Reading an antibody interface, one mutation at a time

The target is a lipoprotein from the Pseudomonas syringae group, possibly just one domain of it. The binder is an antibody Fv, a heavy-chain variable domain paired with a light-chain one.

Target sequence: MTTQSAPSLPVPFIKGASAKNEVPSNADITLVLPAFTGPTCTQVMLTLISEPEDFNRQINQLVEIMQDKDTVVTVSNLKDGKKIFESSHKAKISGSVDAGNGQWIETPESVTYTFID

Starting binder, heavy chain then light chain: VH: EVQLQQSGAELVRPGASVKLSCTASGFTFTDFYMHWVKQRPEQGLEWIGRINPEYGVTRYAPKFQDKATITADTSSNTAYLQLSSLTSEDTAVYYCTRERRYGFLFLDYWGQGTTLTVSS VL: DIQMTQTTSSLSASLGDRVTISCRASQDVKKFLNWYQQKPDGTVKLLIYYASKLFSGVPSRFSGSGSGTDYSLTISNLEQEDIATYFCQQSEDPPWTFGGGTKLEIK

Predicted starting complex, target first:
């Protein structure tokens, strides 16, 4: 089959966020790329970055894609013993998916999360 | 075809200011951060800073915080580097380069470089 | 700031050789380590990103490896066009920093 549109990629999210999209700042952060259909993908670079963007307040994590199941990774909110995202900080998550030919396809961006104590 | 076309060589006097330009084509300008890098023979490559052209948000290396101002104009797909209070230490080749947002944090395409000479 | 060290400043090799260029970071850069080629005319190109991933259009004779603080670039089957200076660069923690470069000459 040669008739392939770009895969419809799911929106990544933070597992355990409250109904108001609140995330504890004092715990590890669990990032999820939901299962999806389409051409086989091998890896995703998940990026959690502050809003407004701050070069010092981001997490970049490469994860092997499960594709037929959710792809899940837990990352620390600490860098050199200090929180990356502090209470009241806002962030979004997005992904770059490796489609297996050296090209990377972006997921949609998530809702905005707010970190709380 | 991705291209980053930089402005031509500059010869300026100490104490002056200069504004270098980098015009992008072949890609969606607002999908990328634009970076500036300084190169001197003895000092190698030094990262100056970056701009998100969509929102105008900048970040600088601490060493350049009071020297450099990075701006961008999305109507002309052009990034700028302004250097103030020039001294002989500012004599260098300056590169613009781009970084894909939400990716692996690398500088994939580079402009040809602009030579700045600061001379009395 | 993370200091990047390329201990070898210049290297001579013959056409067809295999060479390895080393890069050491002052702290763990978690594979956020890129390699760039600068030709004598000043042209700069990305070769390798994330320690070992080959950038689009780069010949497969280039490869990267490493983790933690120790990284290397390997060029197999050297060609005349590989005359250049090679820089490592970390992107794990701002400010982004470069190694001092390794100049490759073909003898």
């Amino acid at each position: 089959m040669t008739t392939q549109s770009a895969p419809s990629l799911p929106v990544p999210f933070i597992k355990g966020a409250s109904a108001k999209n609140e995330v504890p700042s004092n715990a590890d952060i669990t990032l999820v790329l939901p299962a999806f259909t389409g051409p086989t993908c091998t890896q995703v670079m998940l990026t959690l970055i502050s809003e407004p963007e701050d070069f010092n307040r981001q997490i970049n994590q490469l994860v092997e894609i499960m594709q037929d199941k959710d792809t899940v990774v837990t990352v620390s909110n600490l860098k050199d013993g200090k929180k990356i995202f502090e209470s009241s900080h806002k962030a979004k998550i997005s992904g770059s998916v490796d489609a297996g030919n050296g090209q990377w396809i972006e997921t949609p961006e998530s809702v905005t999360y707010t970190f709380i104590d | 075809e991705v291209q980053l076309q930089q402005s031509g060589a500059e010869l300026v006097r100490p104490g002056a200011s200069v504004k270098l330009s980098c015009t992008a084509s072949g890609f969606t300008f607002t999908d990328f951060y634009m970076h500036w890098v300084k190169q001197r023979p003895e000092q190698g490559l030094e990262w100056i800073g970056r701009i998100n052209p969509e929102y105008g948000v900048t970040r600088y290396a601490p060493k350049f915080q009071d020297k450099a101002t990075i701006t961008a104009d999305t109507s002309s797909n052009t990034a700028y580097l302004q250097l103030s209070s020039l001294t002989s230490e500012d004599t260098a080749v300056y590169y613009c380069t781009r970084e894909r947002r939400y990716g692996f944090l690398f500088l994939d395409y580079w402009g040809q470089g602009t030579t700045l000479t600061v001379s009395s | 700031d993370i200091q990047m060290t390329q201990t070898t400043s210049s290297l001579s090799a013959s056409l067809g050789d295999r060479v390895t260029i080393s890069c050491r970071a002052s702290q763990d850069v978690k594979k956020f380590l890129n390699w760039y080629q600068q030709k004598p005319d000043g042209t700069v190109k990305l070769l390798i990103y994330y320690a070992s991933k080959l950038f689009s259009g780069v010949p497969s004779r280039f490869s990267g490896s490493g983790s933690g603080t120790d990284y290397s670039l390997t060029i197999s089957n050297l060609e005349q066009e590989d005359i250049a200076t090679y820089f490592c660069q970390q992107s794990e923690d701002p400010p982004w920093t470069f190694g001092g470069g390794t100049k490759l000459e073909i003898k």

Residues are numbered sequentially along each chain, not by an antibody scheme. The structures and the verdicts on binding all come from computation, and no experiment stands behind them.

The site combines a strand surface with nearby loops. The strands offer greasy side chains (target Met45, Ile49, Leu62 and Trp104) among polar ones such as Thr47, Gln58 and Asn60. One loop presents two acids, Glu53 and Asp54, right beside an exposed Phe55, and another carries the basic Lys79. Each round below tests mutations on the current lead, which at first is the starting binder.

Problem: Round 1 combines heavy-chain R101G with light-chain E92K and W96Q. Heavy-chain Arg101 only grazes target Glu53, Glu106 and Glu109. Light-chain Glu92 forms a salt bridge with target Lys79, and light-chain Trp96 packs on target Phe55. If these mutations were the only difference from the current lead, would predicted binding remain the same?

Solution: No, it would decrease sharply, so the current lead stands. None of the three new residues settles into a reliable modelled position. One likely contributor is charge, since E92K sets a lysine near the target's own lysine, but the round can't separate the three mutations.

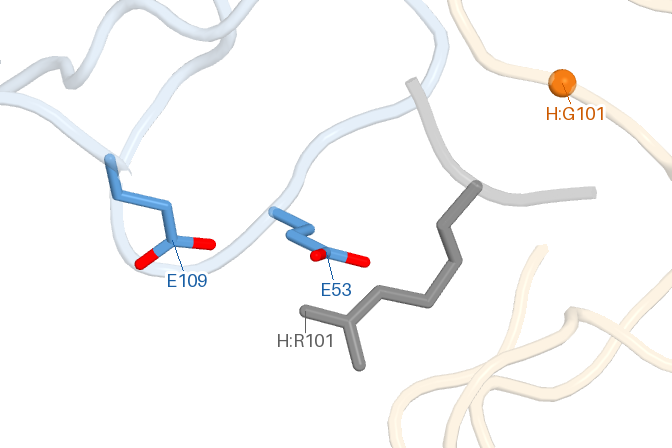
Heavy-chain R101G, with the variant laid onto the earlier design's pose: old side chain gray, new one orange, and target residues Glu53 and Glu109 blue. Throughout, dashed lines are the polar contacts of just the one model drawn; the text goes by what most predictions agree on, which may be fewer bonds.

Problem: Round 2 brings heavy-chain R59V and L105Q together with light-chain Y49Q. Heavy-chain Arg59 forms a salt bridge with target Asp54, hydrogen-bonds to Asn56 and packs on Phe55. Heavy-chain Leu105 packs on target Asn60, and light-chain Tyr49 hydrogen-bonds to target Trp104. If I introduce all three, does predicted binding go down?

Solution: Yes, it drops a long way, and the mutations are set aside. Val59 still packs on target Phe55 but loses both polar contacts. Gln105 gains a hydrogen bond to target Asn60, while Gln49 has almost no contact left with Trp104. Valine has no charge to offer Asp54, which probably hurts, though the blame may be shared.

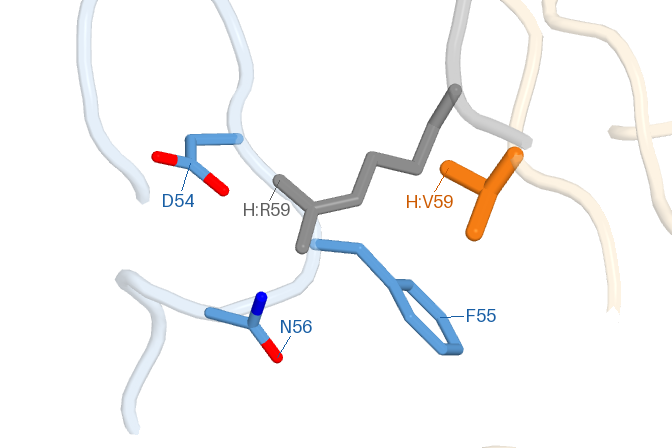
Heavy-chain R59V beside target residues Asp54, Phe55 and Asn56.

Problem: Round 3 is a single mutation, light-chain Y50I. Tyr50 packs on target Leu62. Quick sanity check on the predicted effect of Y50I: gain, loss, or wash?

Solution: Loss, and a large one in the predictions, so Tyr50 stays. Ile50 keeps target Leu62 and even adds Trp104. Elsewhere, heavy-chain Phe104 lets go of Leu62 and light-chain Phe32 lets go of Asn60. Isoleucine lacks tyrosine's aromatic ring and hydroxyl, but the contacts alone don't explain so big a fall.

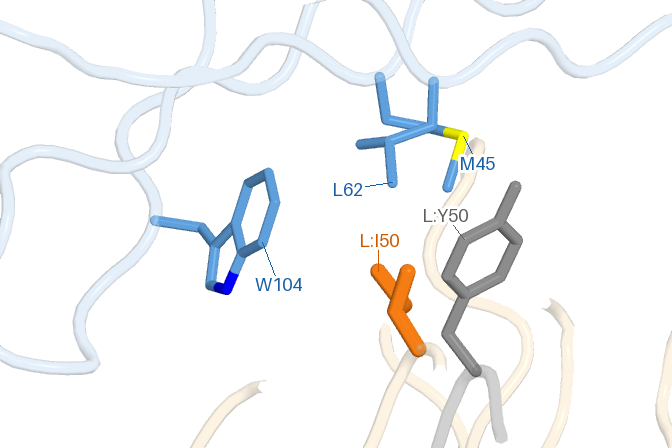
Light-chain Y50I beside target residues Met45, Leu62 and Trp104.

Problem: Round 4 returns to heavy-chain position 105, this time alone, with L105S. In the current lead, Leu105 packs on target Asn60. True or false: relative to the current lead, L105S would favor predicted binding to the target.

Solution: False; it would strongly disfavor predicted binding, and the current lead is unchanged. Ser105 has no dependable modelled position. Serine is smaller and more polar than leucine, so the likely cost is lost greasy bulk.

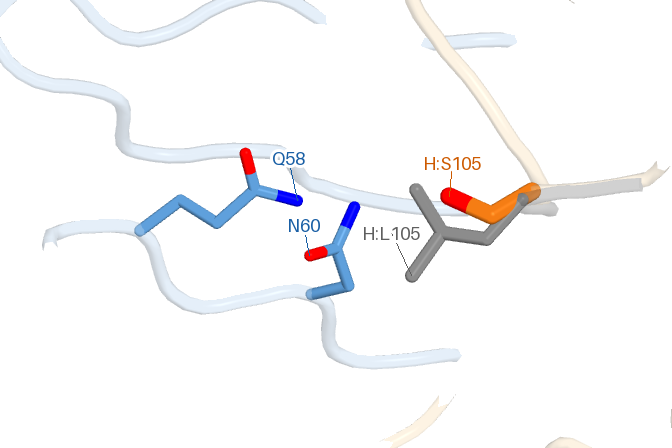
Heavy-chain L105S, with the variant laid onto the earlier design's pose, beside target residues Gln58 and Asn60.

Problem: Round 5 pairs heavy-chain Y33W with heavy-chain R50M. Tyr33 hydrogen-bonds to target Glu53 and packs on it, while Arg50 packs on target Phe55. If these mutations were the only difference from the current lead, would predicted binding remain the same?

Solution: No, it would decrease sharply, and neither is kept. Trp33 packs on target Glu53 and Phe55 but no longer hydrogen-bonds to Glu53. Met50 still packs on Phe55. Replacing arginine with methionine also removes a positive charge near two target acids, a plausible part of the loss, though the pair was tested only together.

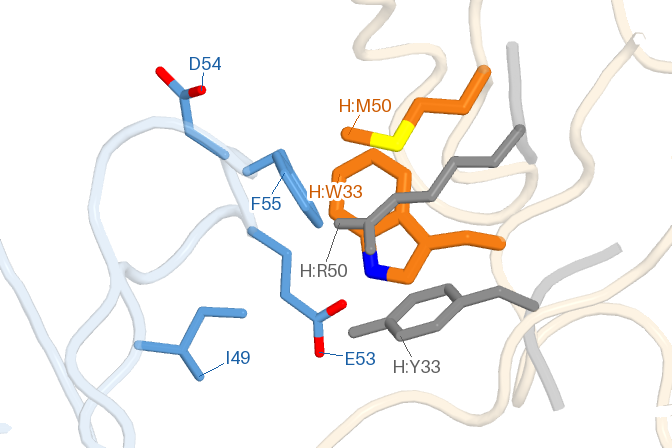
Heavy-chain Y33W and R50M beside target residues Ile49, Glu53, Asp54 and Phe55.

Problem: Round 6 is light-chain K53S. Lys53 hydrogen-bonds to target Gln43, at the edge of the strand surface. If I introduce K53S, does predicted binding go down?

Solution: No, it goes up, and K53S is carried forward in the new current lead. Ser53 hardly meets target Gln43, so the gain doesn't come from a better local contact. Instead the modelled pose shifts: heavy-chain Tyr33 and Val57 now pack on target Phe55, while heavy-chain Phe104 loses Met45 and Leu62. Those exchanges don't fully explain the improvement.

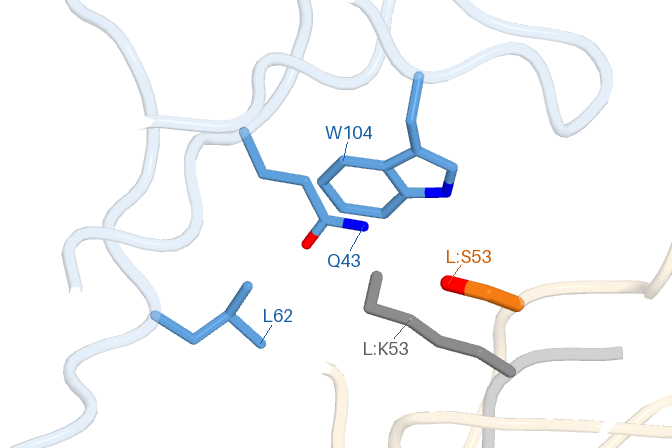
Light-chain K53S beside target residues Gln43, Leu62 and Trp104.

Problem: Round 7 changes three heavy-chain residues: V57T, T58I and F106Y. Val57 packs on target Phe55, Thr58 only brushes it, and Phe106 has no steady contact with the target. Quick sanity check on the predicted effect of the trio: gain, loss, or wash?

Solution: Wash, as far as the predictions can tell, so the current lead stays as it is. Thr57 adds a hydrogen bond to target Glu53, and Tyr106 packs on Trp104. Meanwhile heavy-chain Arg101 loses its salt bridge with Glu53. New polar contacts may simply be offsetting a lost charge pair.

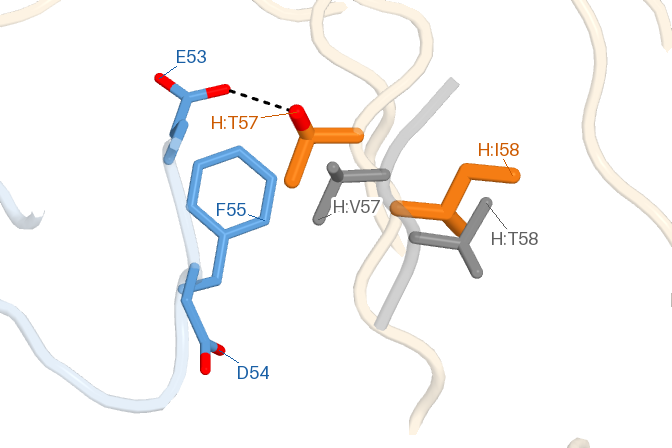
Heavy-chain V57T and T58I beside target residues Glu53, Asp54 and Phe55.

Problem: Round 8 puts leucine at two heavy-chain positions, N52L and Y102L. Asn52 hydrogen-bonds to target Glu53 and packs on Phe55. Tyr102 packs on target Ile49, Glu53 and Ser94, and its backbone hydrogen-bonds to Thr47. True or false: relative to the current lead, this pair would favor predicted binding to the target.

Solution: False; it would strongly disfavor predicted binding, and both are dropped. Leu52 packs on target Glu53 but loses the hydrogen bond and Phe55. Leu102 keeps the backbone bond and gives up Ile49. Leucine's side chain can't hydrogen-bond to an acid, which likely counts against it here, though the two mutations can't be told apart.

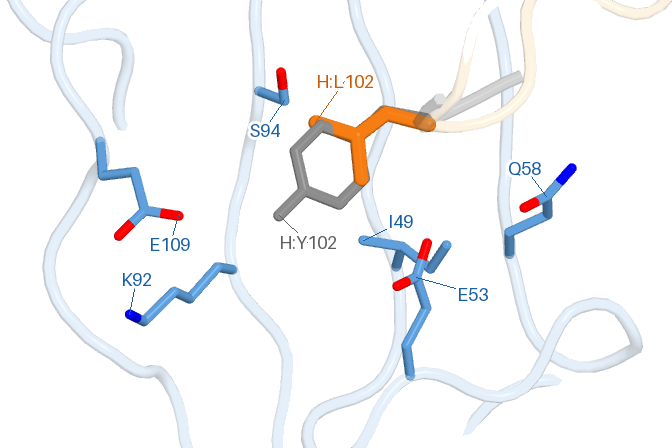
Heavy-chain Y102L beside target residues Ile49, Glu53, Gln58, Lys92, Ser94 and Glu109.

Problem: Round 9 tests heavy-chain D31K, Y102R and F106Y. Asp31 and Phe106 make no steady contact with the target, while Tyr102 makes the contacts described in the previous round. If these mutations were the only difference from the current lead, would predicted binding remain the same?

Solution: No, it would increase, and all three join the current lead. Arg102 forms a salt bridge with target Glu109, packs on Ser94, and its backbone hydrogen-bonds to Ser96. Tyr106 comes close to Trp104 without really engaging it, and Lys31 touches nothing steadily. Pairing a positive side chain with a target acid is the likeliest help, but the three arrive together.

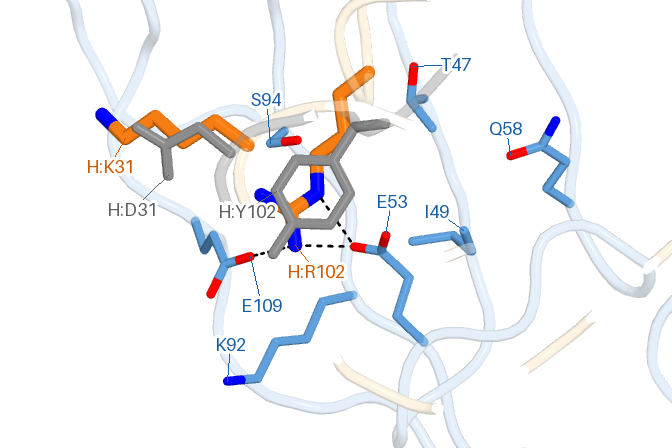
Heavy-chain Y102R and D31K beside target residues Thr47, Ile49, Glu53, Gln58, Lys92, Ser94 and Glu109.

Problem: Round 10 is light-chain E92D. Glu92 had a salt bridge with target Lys79 in the starting binder, but in the current lead it scarcely reaches that lysine. If I introduce E92D, does predicted binding go down?

Solution: No, it holds about steady, and the current lead keeps Glu92. Asp92 makes no steady contact with the target. The charge is the same and the side chain shorter, so with little contact to lose, a small effect makes sense.

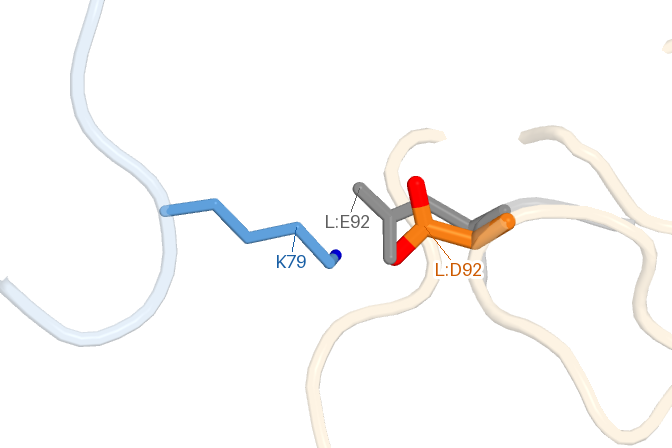
Light-chain E92D beside target residue Lys79.

Problem: Round 11 joins heavy-chain I51K to light-chain F32M. Ile51 lies at the fringe of target Phe55, and Phe32 packs on target Met45. Quick sanity check on the predicted effect of the pair: gain, loss, or wash?

Solution: Loss, a plain one by prediction, and neither mutation is kept. Met32 still packs on target Met45, but Lys51 has no steady contact. Heavy-chain Tyr33, Asn52 and Val57 all lose their packing on Phe55. A charged lysine probably suits this greasy spot poorly, though F32M may contribute too.

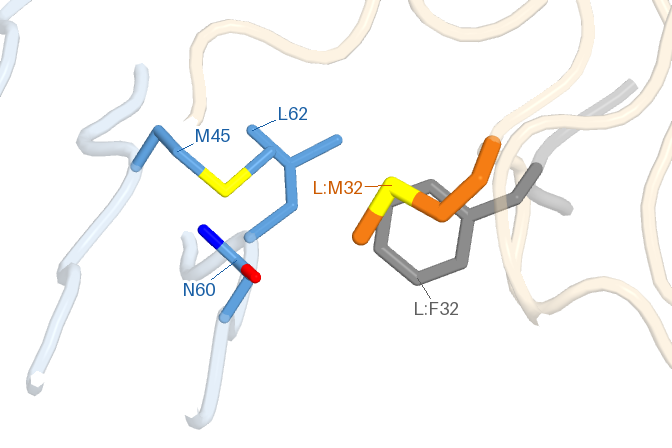
Light-chain F32M beside target residues Met45, Asn60 and Leu62.

Problem: Round 12 combines heavy-chain N52W and R59Y with light-chain D93K. Asn52 hydrogen-bonds to target Glu53 and packs on Phe55. Arg59 packs on target Phe55 and Asn56 and hydrogen-bonds to Asn56. Light-chain Asp93 forms a salt bridge with target Lys79. True or false: relative to the current lead, the trio would favor predicted binding to the target.

Solution: False; it would disfavor predicted binding, and the current lead remains. Tyr59 reproduces the contacts of Arg59. Trp52 packs on target Glu53 but loses the hydrogen bond and Phe55, and Lys93 pairs with Asp80 instead of Lys79. Giving up the opposite-charge match at Lys79 may be costly, but the trio leaves that unproven.

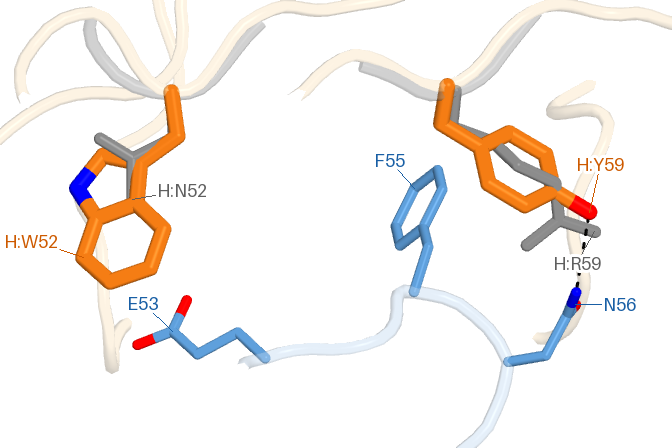
Heavy-chain R59Y and N52W, with the old binder laid onto the new pose, beside target residues Glu53, Phe55 and Asn56.

Problem: Round 13 makes two heavy-chain side chains bigger, V57I and G103L. Val57 packs on target Asp54 and Phe55, while Gly103 just skims Met45 and Ser96. If these mutations were the only difference from the current lead, would predicted binding remain the same?

Solution: No, it would increase, and both are carried forward. Ile57 keeps the same two partners, and Leu103 now packs on target Met45 and Trp104. Extra greasy surface against greasy target residues is the likely benefit, although the round doesn't divide the credit.

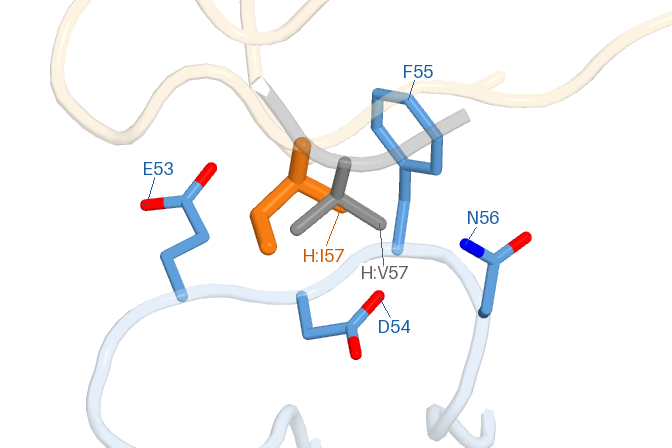
Heavy-chain V57I beside target residues Glu53, Asp54, Phe55 and Asn56.

Problem: Round 14 is heavy-chain F104S. In the current lead, Phe104 packs on target Thr47, Phe55, Gln58 and Asn60. If I introduce F104S, does predicted binding go down?

Solution: Yes, it drops a long way, and Phe104 stays. Ser104 has no steady contact with the target, and the whole modelled pose moves. A small polar side chain can't fill the space of an aromatic ring, which is probably why the arrangement fails to hold.

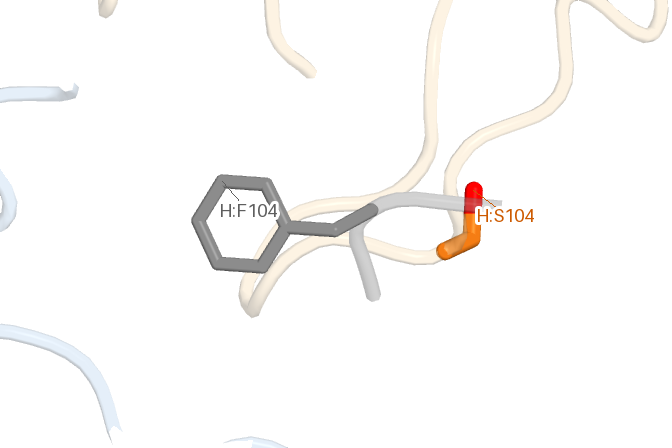
Heavy-chain F104S, with the old binder laid onto the new pose and no target residue close enough to be drawn.

Problem: Round 15 replaces three neighbors on the heavy chain: R102W, L103Q and F104M. Arg102 forms a salt bridge with target Glu53, Leu103 packs on Met45 and Trp104, and Phe104 packs as in the previous round. Quick sanity check on the predicted effect of the trio: gain, loss, or wash?

Solution: Loss, and a large one by prediction, so the current lead stands. Trp102 touches many target residues, including Ile49 and Glu109, and hydrogen-bonds to Glu53. Gln103 turns to Gln58 and Phe55, while Met104 packs on Met45, Ser96 and Trp104. More contacts don't mean a better prediction; the lost positive charge at 102 may matter, but the trio hides each share.

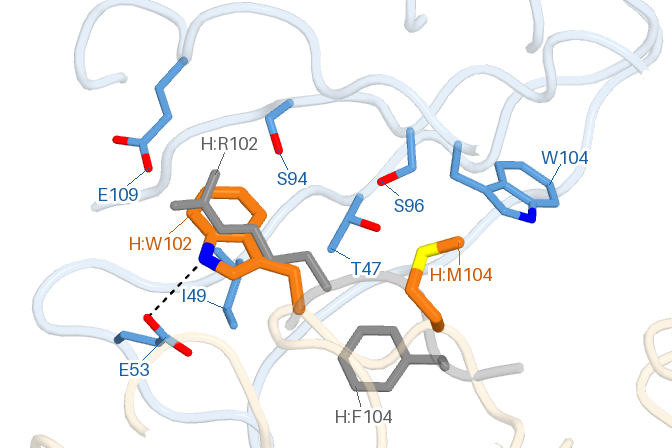
Heavy-chain R102W and F104M beside target residues Thr47, Ile49, Glu53, Ser94, Ser96, Trp104 and Glu109.

The overall best is therefore the lead from round 13, carrying heavy-chain D31K, V57I, Y102R, G103L and F106Y plus light-chain K53S. Its predicted binding is far better than that of the starting binder.

Final binder, heavy chain then light chain: VH: EVQLQQSGAELVRPGASVKLSCTASGFTFTKFYMHWVKQRPEQGLEWIGRINPEYGITRYAPKFQDKATITADTSSNTAYLQLSSLTSEDTAVYYCTRERRRLFLYLDYWGQGTTLTVSS VL: DIQMTQTTSSLSASLGDRVTISCRASQDVKKFLNWYQQKPDGTVKLLIYYASSLFSGVPSRFSGSGSGTDYSLTISNLEQEDIATYFCQQSEDPPWTFGGGTKLEIK

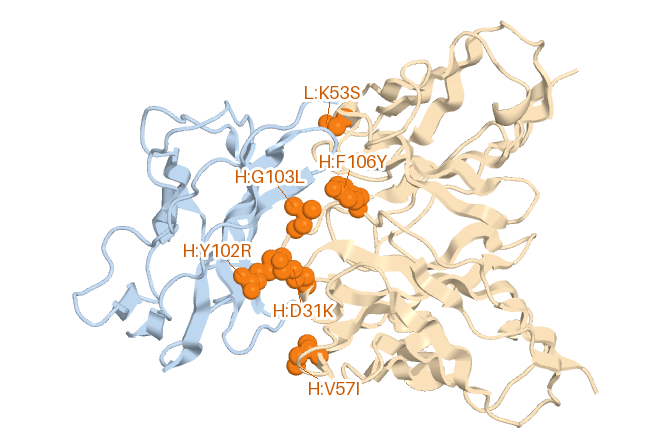
The whole final complex, with the target pale blue, the binder pale orange, and side chains that differ from the start shown as orange spheres.

What does this target want from a binder? The predictions favor a greasy heavy-chain center: an aromatic at 104 and leucine at 105, where serine alone is very costly at either position. Leucine at 103 and isoleucine at 57 look helpful, though they were only tested as a pair. Around target Glu53 and Asp54, they favor arginine at heavy-chain 102, with Tyr33, Arg50, Asn52 and Arg59 left in place; the evidence for each of these comes from combined mutations.

On the light chain, keep Tyr50, since isoleucine alone fares much worse, and prefer serine to lysine at 53. Asp93 suits target Lys79, while position 92 tolerates either acid. Avoid small polar side chains in the greasy center, and be wary of lysine facing Lys79 or sitting beside target Phe55. The value of Lys31 and Tyr106 remains unresolved.